Mutating a minibinder against a WXG100 family protein

The target is a WXG100 family type VII secretion target from Actinomadura.

Target sequence: MSRVKADPAQVEALARKVDEQGAVIGGLVGVLASAVSSMDWEGRSASRFDEAWHAEYRPMLERMRDSLEHDLSPAMRAFAGRVAAADGQI

Starting binder: SSAVERYFALFDIIRPKDEEEARILKQAYEDIREAFENSSPEEKKETEEFLASLDEDELKGAVVMALLMYTLGQIKNIMLGDPKDNKLFN

Structure prediction before any mutation:
């Protein structure tokens, strides 16, 4: 089975795209928080949306954003660095 | 005016925290509205009837839910890829 050689520059470019998407997701979470706080809720339905948002959806979205920013992108950059170092020794 | 237009007008109540949130909100609004505008006449009628059945708090909740579903869709596209873009099936 032939070995496929990774291109470190392309891996780093993909990592930058992951970083950019994490920032967009963070902005979308902020927009959602702004939407919930900006609505002039008048009835009992307000407690249903507010409760679900704070207890479930916001924490879930923030964990997803953190996973993109803190785990995946750094791992991709570290892998690219290892590949570049290996190529330079040959 | 129509329930659909009242729904989209509620996006104007949202107070973005900064210019980045404002830009992201504008893009989300445009994408959600484009999806509606591209729907079939039958789907448009169903959407109008559904939104017309909602009281004011429920209509505000529909806006928040649309933004939540939009956010989840963006996360899905980042993490899992959009199946419609899979070249193996084109």
């Amino acid at each position: 089975m032939s070995r496929v050689k990774a291109d470190p520059a392309q891996v780093e470019a993909l990592a930058r795209k992951v970083d950019e998407q994490g920032a967009v997701i963070g902005g979308l979470v902020g927009v959602l928080a702004s939407a919930v706080s900006s609505m002039d809720w008048e009835g009992r339905s307000a407690s249903r949306f507010d409760e679900a948002w704070h207890a479930e959806y916001r924490p879930m979205l923030e964990r997803m954003r953190d996973s993109l920013e803190h785990d995946l992108s750094p791992a991709m950059r570290a892998f690219a660095g290892r590949v570049a170092a290996a190529d330079g020794q040959i | 005016s129509s329930a659909v237009e009242r729904y989209f007008a509620l996006f104007d109540i949202i107070r973005p925290k900064d210019e980045e949130e404002a830009r992201i909100l504008k893009q989300a609004y445009e994408d959600i509205r484009e999806a509606f505008e591209n729907s079939s006449p039958e789907e448009k009628k169903e959407t109008e009837e559904f939104l017309a059945s909602l009281d004011e708090d429920e209509l505000k909740g529909a806006v928040v839910m649309a933004l939540l579903m939009y956010t989840l869709g963006q996360i899905k596209n980042i993490m899992l890829g959009d199946p419609k873009d899979n070249k193996l099936f084109n």

All structures and effects on binding described here are computed estimates, and none has been tested by experiment.

1. I14M changes a binder loop residue that rests against the target's S34, A35 and M39. It ranks worse than the parent (the best design so far, here the starting binder) and is dropped. No reliable bound structure emerges, so the new contacts are unknown. A compact, branched isoleucine may fit this patch better than a long, flexible methionine.

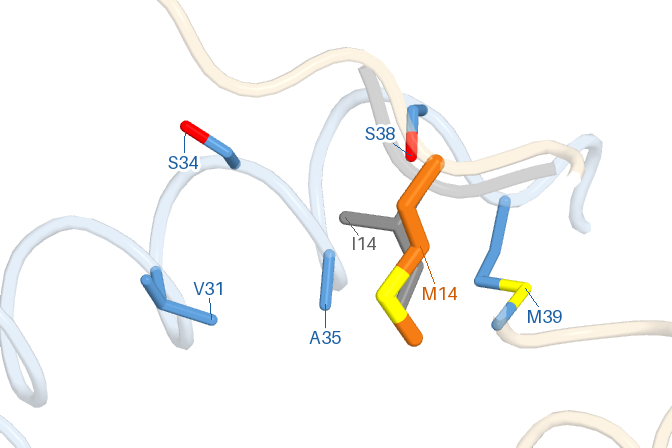
I14M near the target's S34, A35 and M39, with the old side chain in gray, the new one in orange and target residues in blue. Throughout, dashed lines are the polar contacts of just the one model drawn; some don't hold up in repeat predictions, and the text doesn't count them.

2. E21Q+T71I+L88Y comes next. The binder's E21 hydrogen-bonds to target S34 and lies against G30 and V31, its T71 touches target L28 and L32, and its L88 has no consistent contact. The combination is expected to hurt, and its placement on the target is uncertain. Glutamine could be a weaker partner for the serine hydroxyl than glutamate, but any of the three mutations may be responsible.

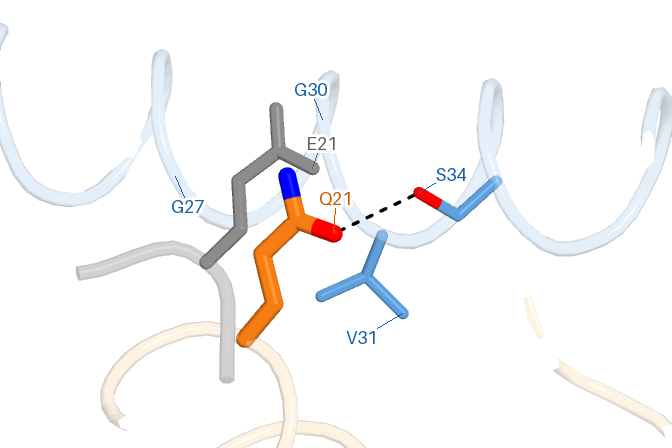
E21Q beside the target's G30, V31 and S34.

3. E21Q+Q74G+L80K alters the same glutamate, along with Q74, which leans on target L28, and L80, which has no regular partner on the target. This design ranks lower, again without a trustworthy complex. E21Q is common to both setbacks, though glycine also removes a contacting side chain and tends to loosen a helix.

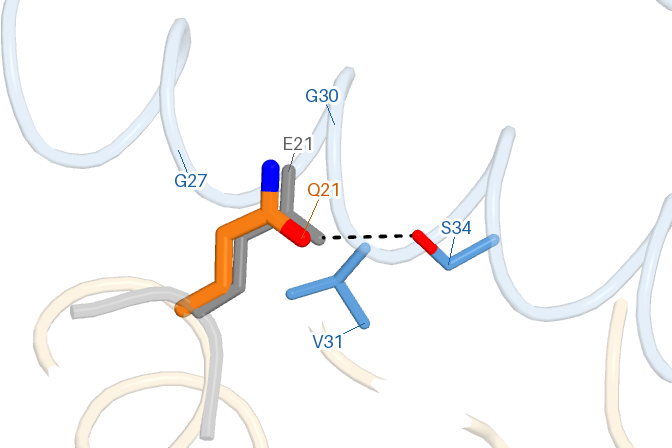
E21Q with the target's G27, G30, V31 and S34.

4. T47V+A66G+M69P changes one residue in the binder's helix 3 and two in helix 4, none in steady contact with the target. It comes out behind in the prediction, with no dependable binding arrangement. Glycine and proline both disfavor the middle of a helix, so a plausible cause is damage to helix 4, which supplies much of the binding face.

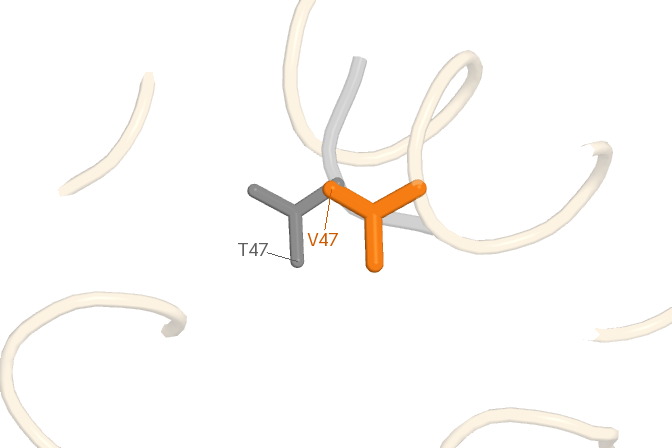
T47V, with no target residue close enough to draw.

5. V63F enlarges a helix 4 side chain that touches target M39. The ranking is about the same, so the parent stays. The phenylalanine still meets M39, while the binder's L10 gains contact with that methionine and I14 loses it. The patch seems to accommodate a ring by trading one hydrophobic contact for another.

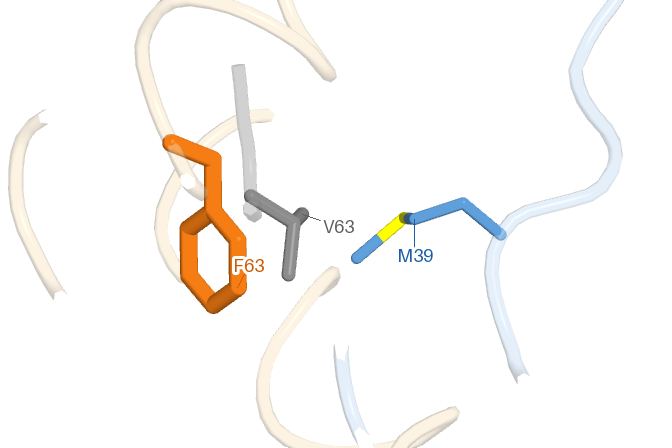
V63F next to the target's M39.

6. E21M+L25E+L67N replaces the binder's hydrogen-bond partner for target S34 and two leucines, L25 against target V31 and L67 against target L32. It ranks far worse and cannot be placed with confidence. Methionine cannot reproduce the glutamate's hydrogen bond, and the other mutations put polar groups against a greasy surface. Each is a reasonable suspect.

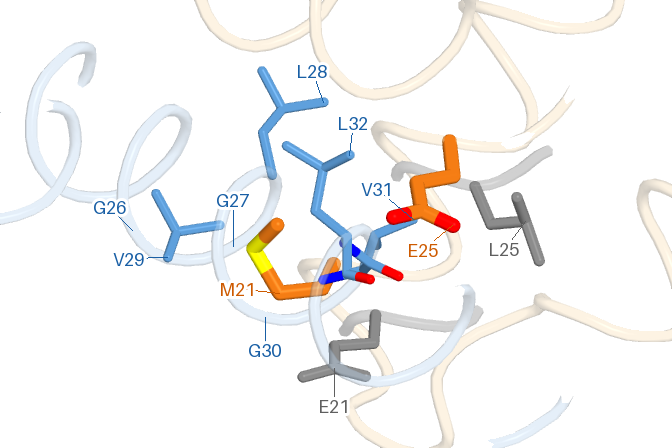
E21M and L25E near the target's L28, G30, V31 and L32, with the variant superimposed on the earlier design's pose.

7. R15M changes a binder loop residue whose backbone hydrogen-bonds to target S38. The mutation is expected to hurt, and the modeling yields no convincing complex. Methionine has the same backbone groups as arginine, so the known contact does not explain the result.

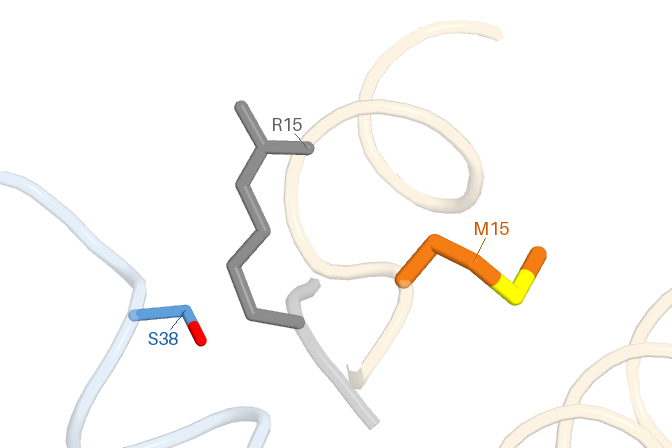
R15M near the target's S38, with the variant overlaid on the earlier design's pose.

8. R15Y puts an aromatic ring at that same position, where the parent's backbone bonds to target S38. It ranks about level with the parent and is not kept. The hydrogen bond survives, and the binder's K60 picks up packing against target D40. Arginine's charge therefore looks dispensable, although why tyrosine is tolerated and methionine is not remains unclear.

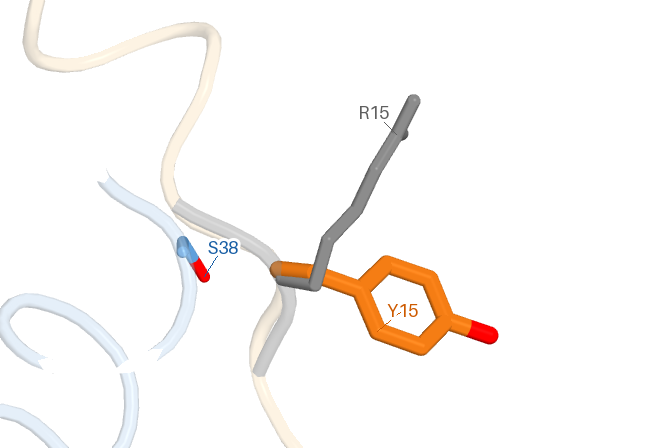
R15Y beside the target's S38.

9. I14L+K60F+I78L changes three contact residues. I14 sits on target S34, A35 and M39, and I78 on target Q21, I25 and L68. K60 lies along target M39 and W41 and hydrogen-bonds to the backbone of D40. The design ranks lower and has no well-defined bound structure. Phenylalanine cannot donate the lysine's hydrogen bond, and the leucines alter packing shapes, but these effects cannot be separated.

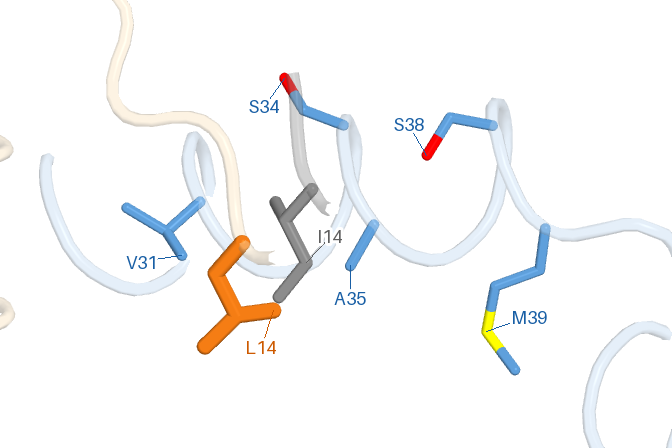
I14L facing the target's S34, A35 and M39.

10. I13V trims a methylene group from a helix 1 residue that touches target S38. It comes out far ahead in the prediction and becomes the parent. V13 now meets target M39 instead, and the binder's R15 packs against S38. Binder D57 forms backbone and side-chain hydrogen bonds to target W41 while giving up its bond to the E42 backbone, and binder T71 loses target L32. The smaller side chain probably lets this end of the binder settle more snugly around the target's helix end and loop.

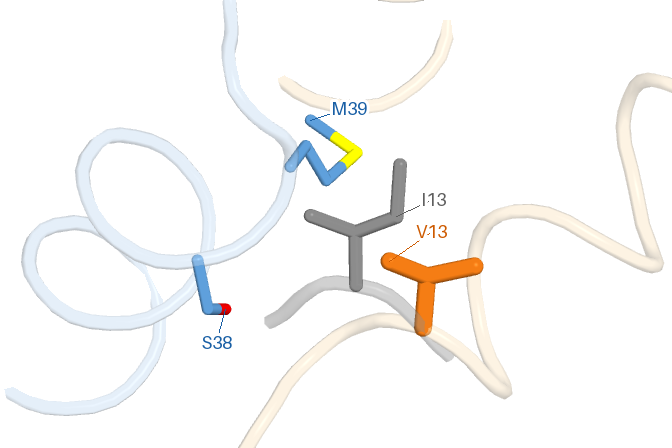
I13V alongside the target's S38 and M39.

11. P41E, made on the I13V parent, replaces a helix 3 proline that makes no consistent target contact. The ranking hardly moves, and the proline stays. The glutamate finds no partner on the target either, which fits a position outside the interface.

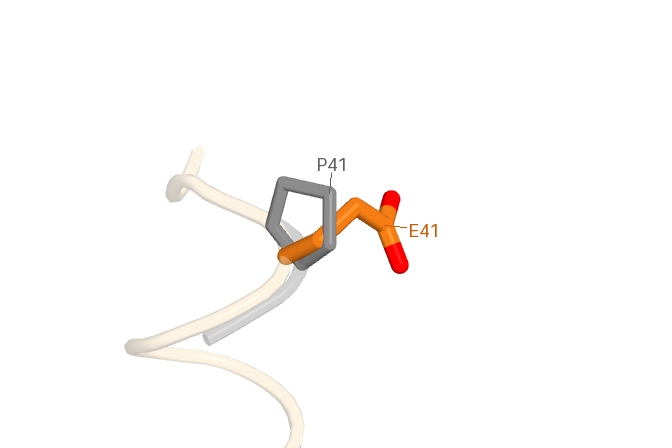
P41E, with no target residue near enough to show.

12. Y7F+D18S+F89L changes three binder residues that lack stable target contacts in the parent. The result ranks far lower. F7 and S18 stay off the target, while L89, in the binder's tail, reaches target E20 and Q21. At the other end, V13 slips from target M39 back to S38, R15 stops packing on S38, and D57 exchanges its backbone bond to W41 for contacts with E42. Much of the arrangement gained with I13V is undone, which may account for the drop.

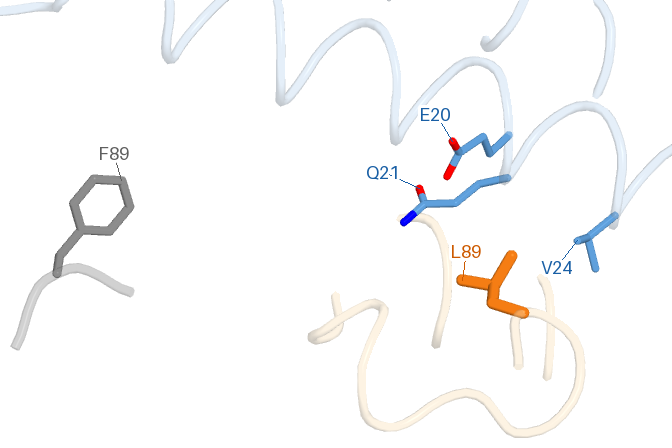
F89L near the target's E20, Q21 and V24, with the old binder superimposed on the new pose.

13. E20L+K76P+F89L involves the binder's E20, which only grazes target A23, plus K76 and F89, neither of which holds a target contact. It comes out far behind in the prediction. L20 lies on target G27, L89 touches target E20 and V24, and P76 has no partner. Once more V13 leaves target M39 and D57 loses its backbone bond to W41. F89L, shared with design 12, falls under suspicion.

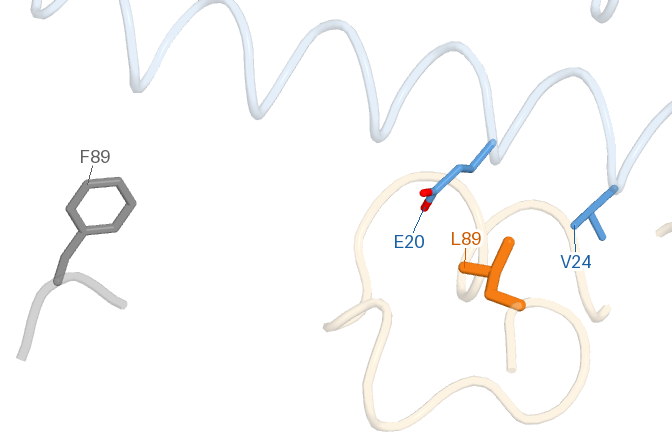
F89L by the target's E20 and V24, with the old binder overlaid on the new pose.

14. F89L alone changes only the tail phenylalanine, which has no settled place on the target in this parent. It ranks far worse, so this mutation suffices for a large drop here. L89 packs against target E20, Q21 and V24, and binder V64 and T71 gain target A35 and L32. However, R15 loses its packing on target S38, and D57 loses its hydrogen bonds to W41. The added packing apparently fails to compensate, though the contacts do not show how the tail influences such a distant region.

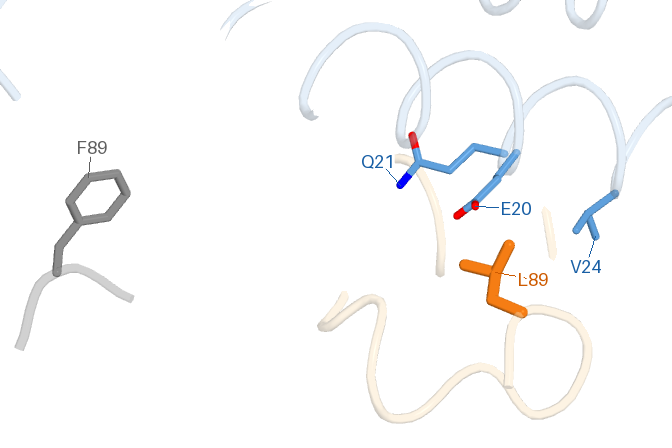
F89L against the target's E20, Q21 and V24, with the old binder placed onto the new pose.

15. V4T adds polarity near the start of helix 1, where the valine has no regular target contact. It ranks essentially the same and is not carried forward. Threonine is similar in size and also stays off the target, so little effect is unsurprising.

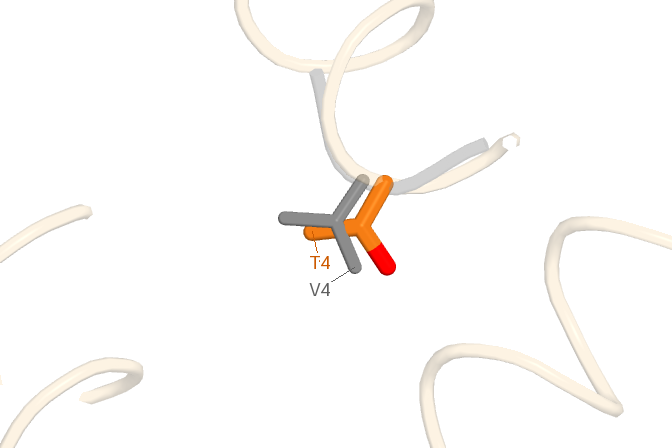
V4T, with no target residue within drawing range.

16. E20L+M69D+K76P changes the binder glutamate that brushes target A23 and two helix 4 residues with no steady target contact. This set is expected to help, and it becomes the parent, with I13V retained. L20 covers target G27, where the absence of a side chain leaves room for a hydrophobic neighbor. Binder I24, T71 and L72 gain target V24, L32 and Y57, respectively. Neither D69 nor P76 engages the target, so they may act by adjusting helix 4. This comparison alone cannot assign the credit.

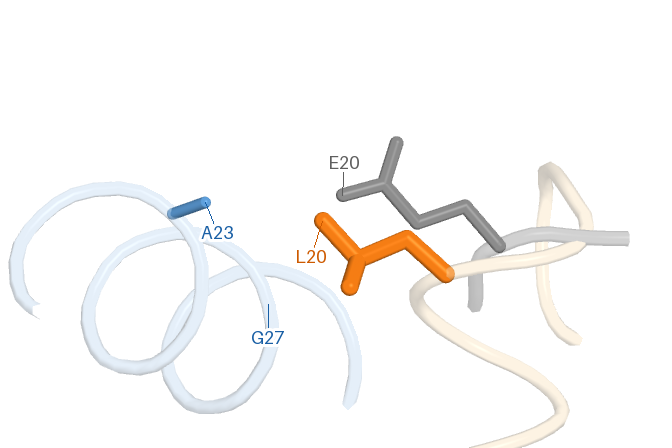
E20L near the target's A23 and G27.

17. F89L is now made on the new parent, in which F89 rests against target E20, Q21 and V24. The two rank about equally, and phenylalanine stays. Leucine keeps the same partners, so the penalty in design 14 appears to depend on the rest of the binder. This sequence also differs from the much lower-ranked design 13 only by M69D. That points to a benefit from the aspartate in this background, although no direct contact explains it.

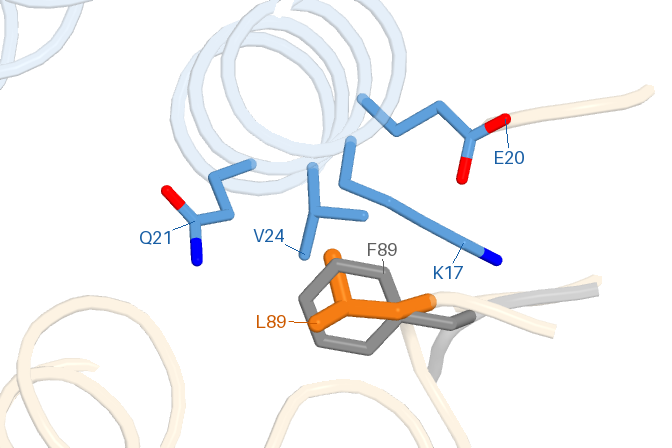
F89L beside the target's K17, E20, Q21 and V24.

18. K60S+L68Y+T71I alters the binding face of helix 4. K60 hydrogen-bonds to the backbone of target M39 and D40 and packs along M39 and W41. L68 touches target L32 and Y57, and T71 touches target L28, L32 and L61. The design ranks far worse. S60 keeps the packing partners but loses the hydrogen bonds, probably because it is too short. Y68 retains its neighbors, while I71 loses L61. Binder V13 also retreats from target M39 to S38, R15 stops packing on S38, and I24 loses target V24. The missing lysine bonds and crowding by the larger residues could both contribute.

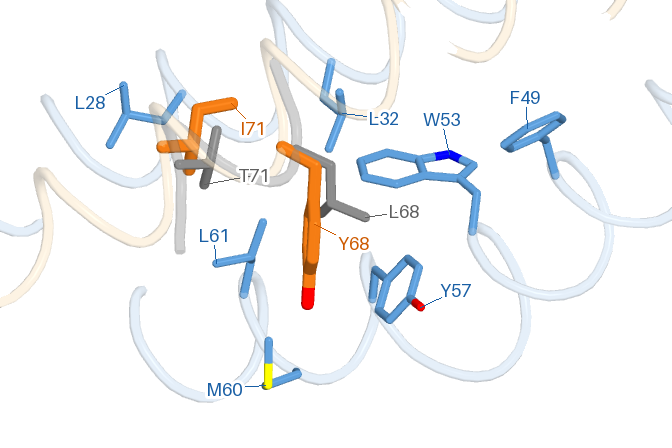
L68Y and T71I among the target's L28, L32, F49, Y57 and L61.

The best design overall is design 16, which carries I13V+E20L+M69D+K76P. It ranks far better than the starting binder and has a confidently predicted interface.

Final binder: SSAVERYFALFDVIRPKDELEARILKQAYEDIREAFENSSPEEKKETEEFLASLDEDELKGAVVMALLDYTLGQIPNIMLGDPKDNKLFN

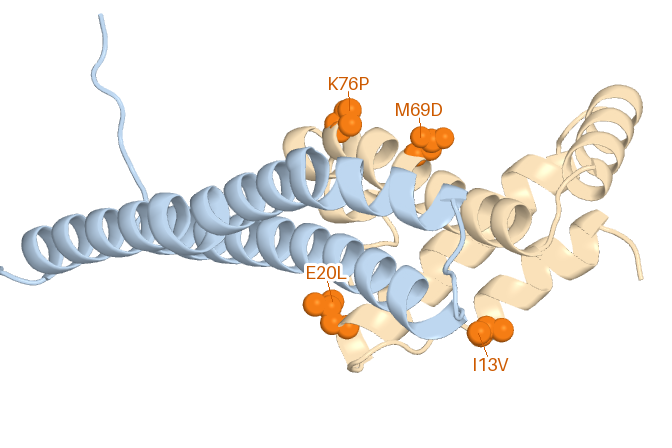
The whole final complex, with the target in pale blue, the binder in pale orange and side chains that differ from the start as orange spheres.

The predictions favor a binder that covers the target's hydrophobic helical surface with mostly aliphatic side chains. The binder's L20, I24 and L25 cover the stretch containing target V24, G27, L28 and V31. On helix 4, V64, M65, L67, L68, T71, L72, I75 and I78 span a surface that includes target I25, L32, W41, F49, Y57 and L61. Around target M39, valine is preferred to isoleucine at binder position 13, and position 63 accepts valine or phenylalanine. Nearby, isoleucine is preferred to methionine at position 14.

Polar contacts border this surface. The favored designs keep binder E21 as an acceptor for target S34, the backbone of position 15 bonded to S38, D57 bonded to W41, and the long K60 donating to the backbone around D40. Support for the individual side chains at 21 and 60 comes from combined mutations, and D57 is never varied.

The predictions argue for avoiding polar replacements of the contacting leucines, glycine in helix 4, methionine at 14 or 15, and changes that loosen the fit around target S38 to W41. Proline needs judging by position, since it appears at 69 in a lower-ranked design and at 76 in the best one. Positions 69 and 89 are best judged within the whole sequence, because a residue can affect predicted binding without a direct contact, and extra contacts do not guarantee a higher rank.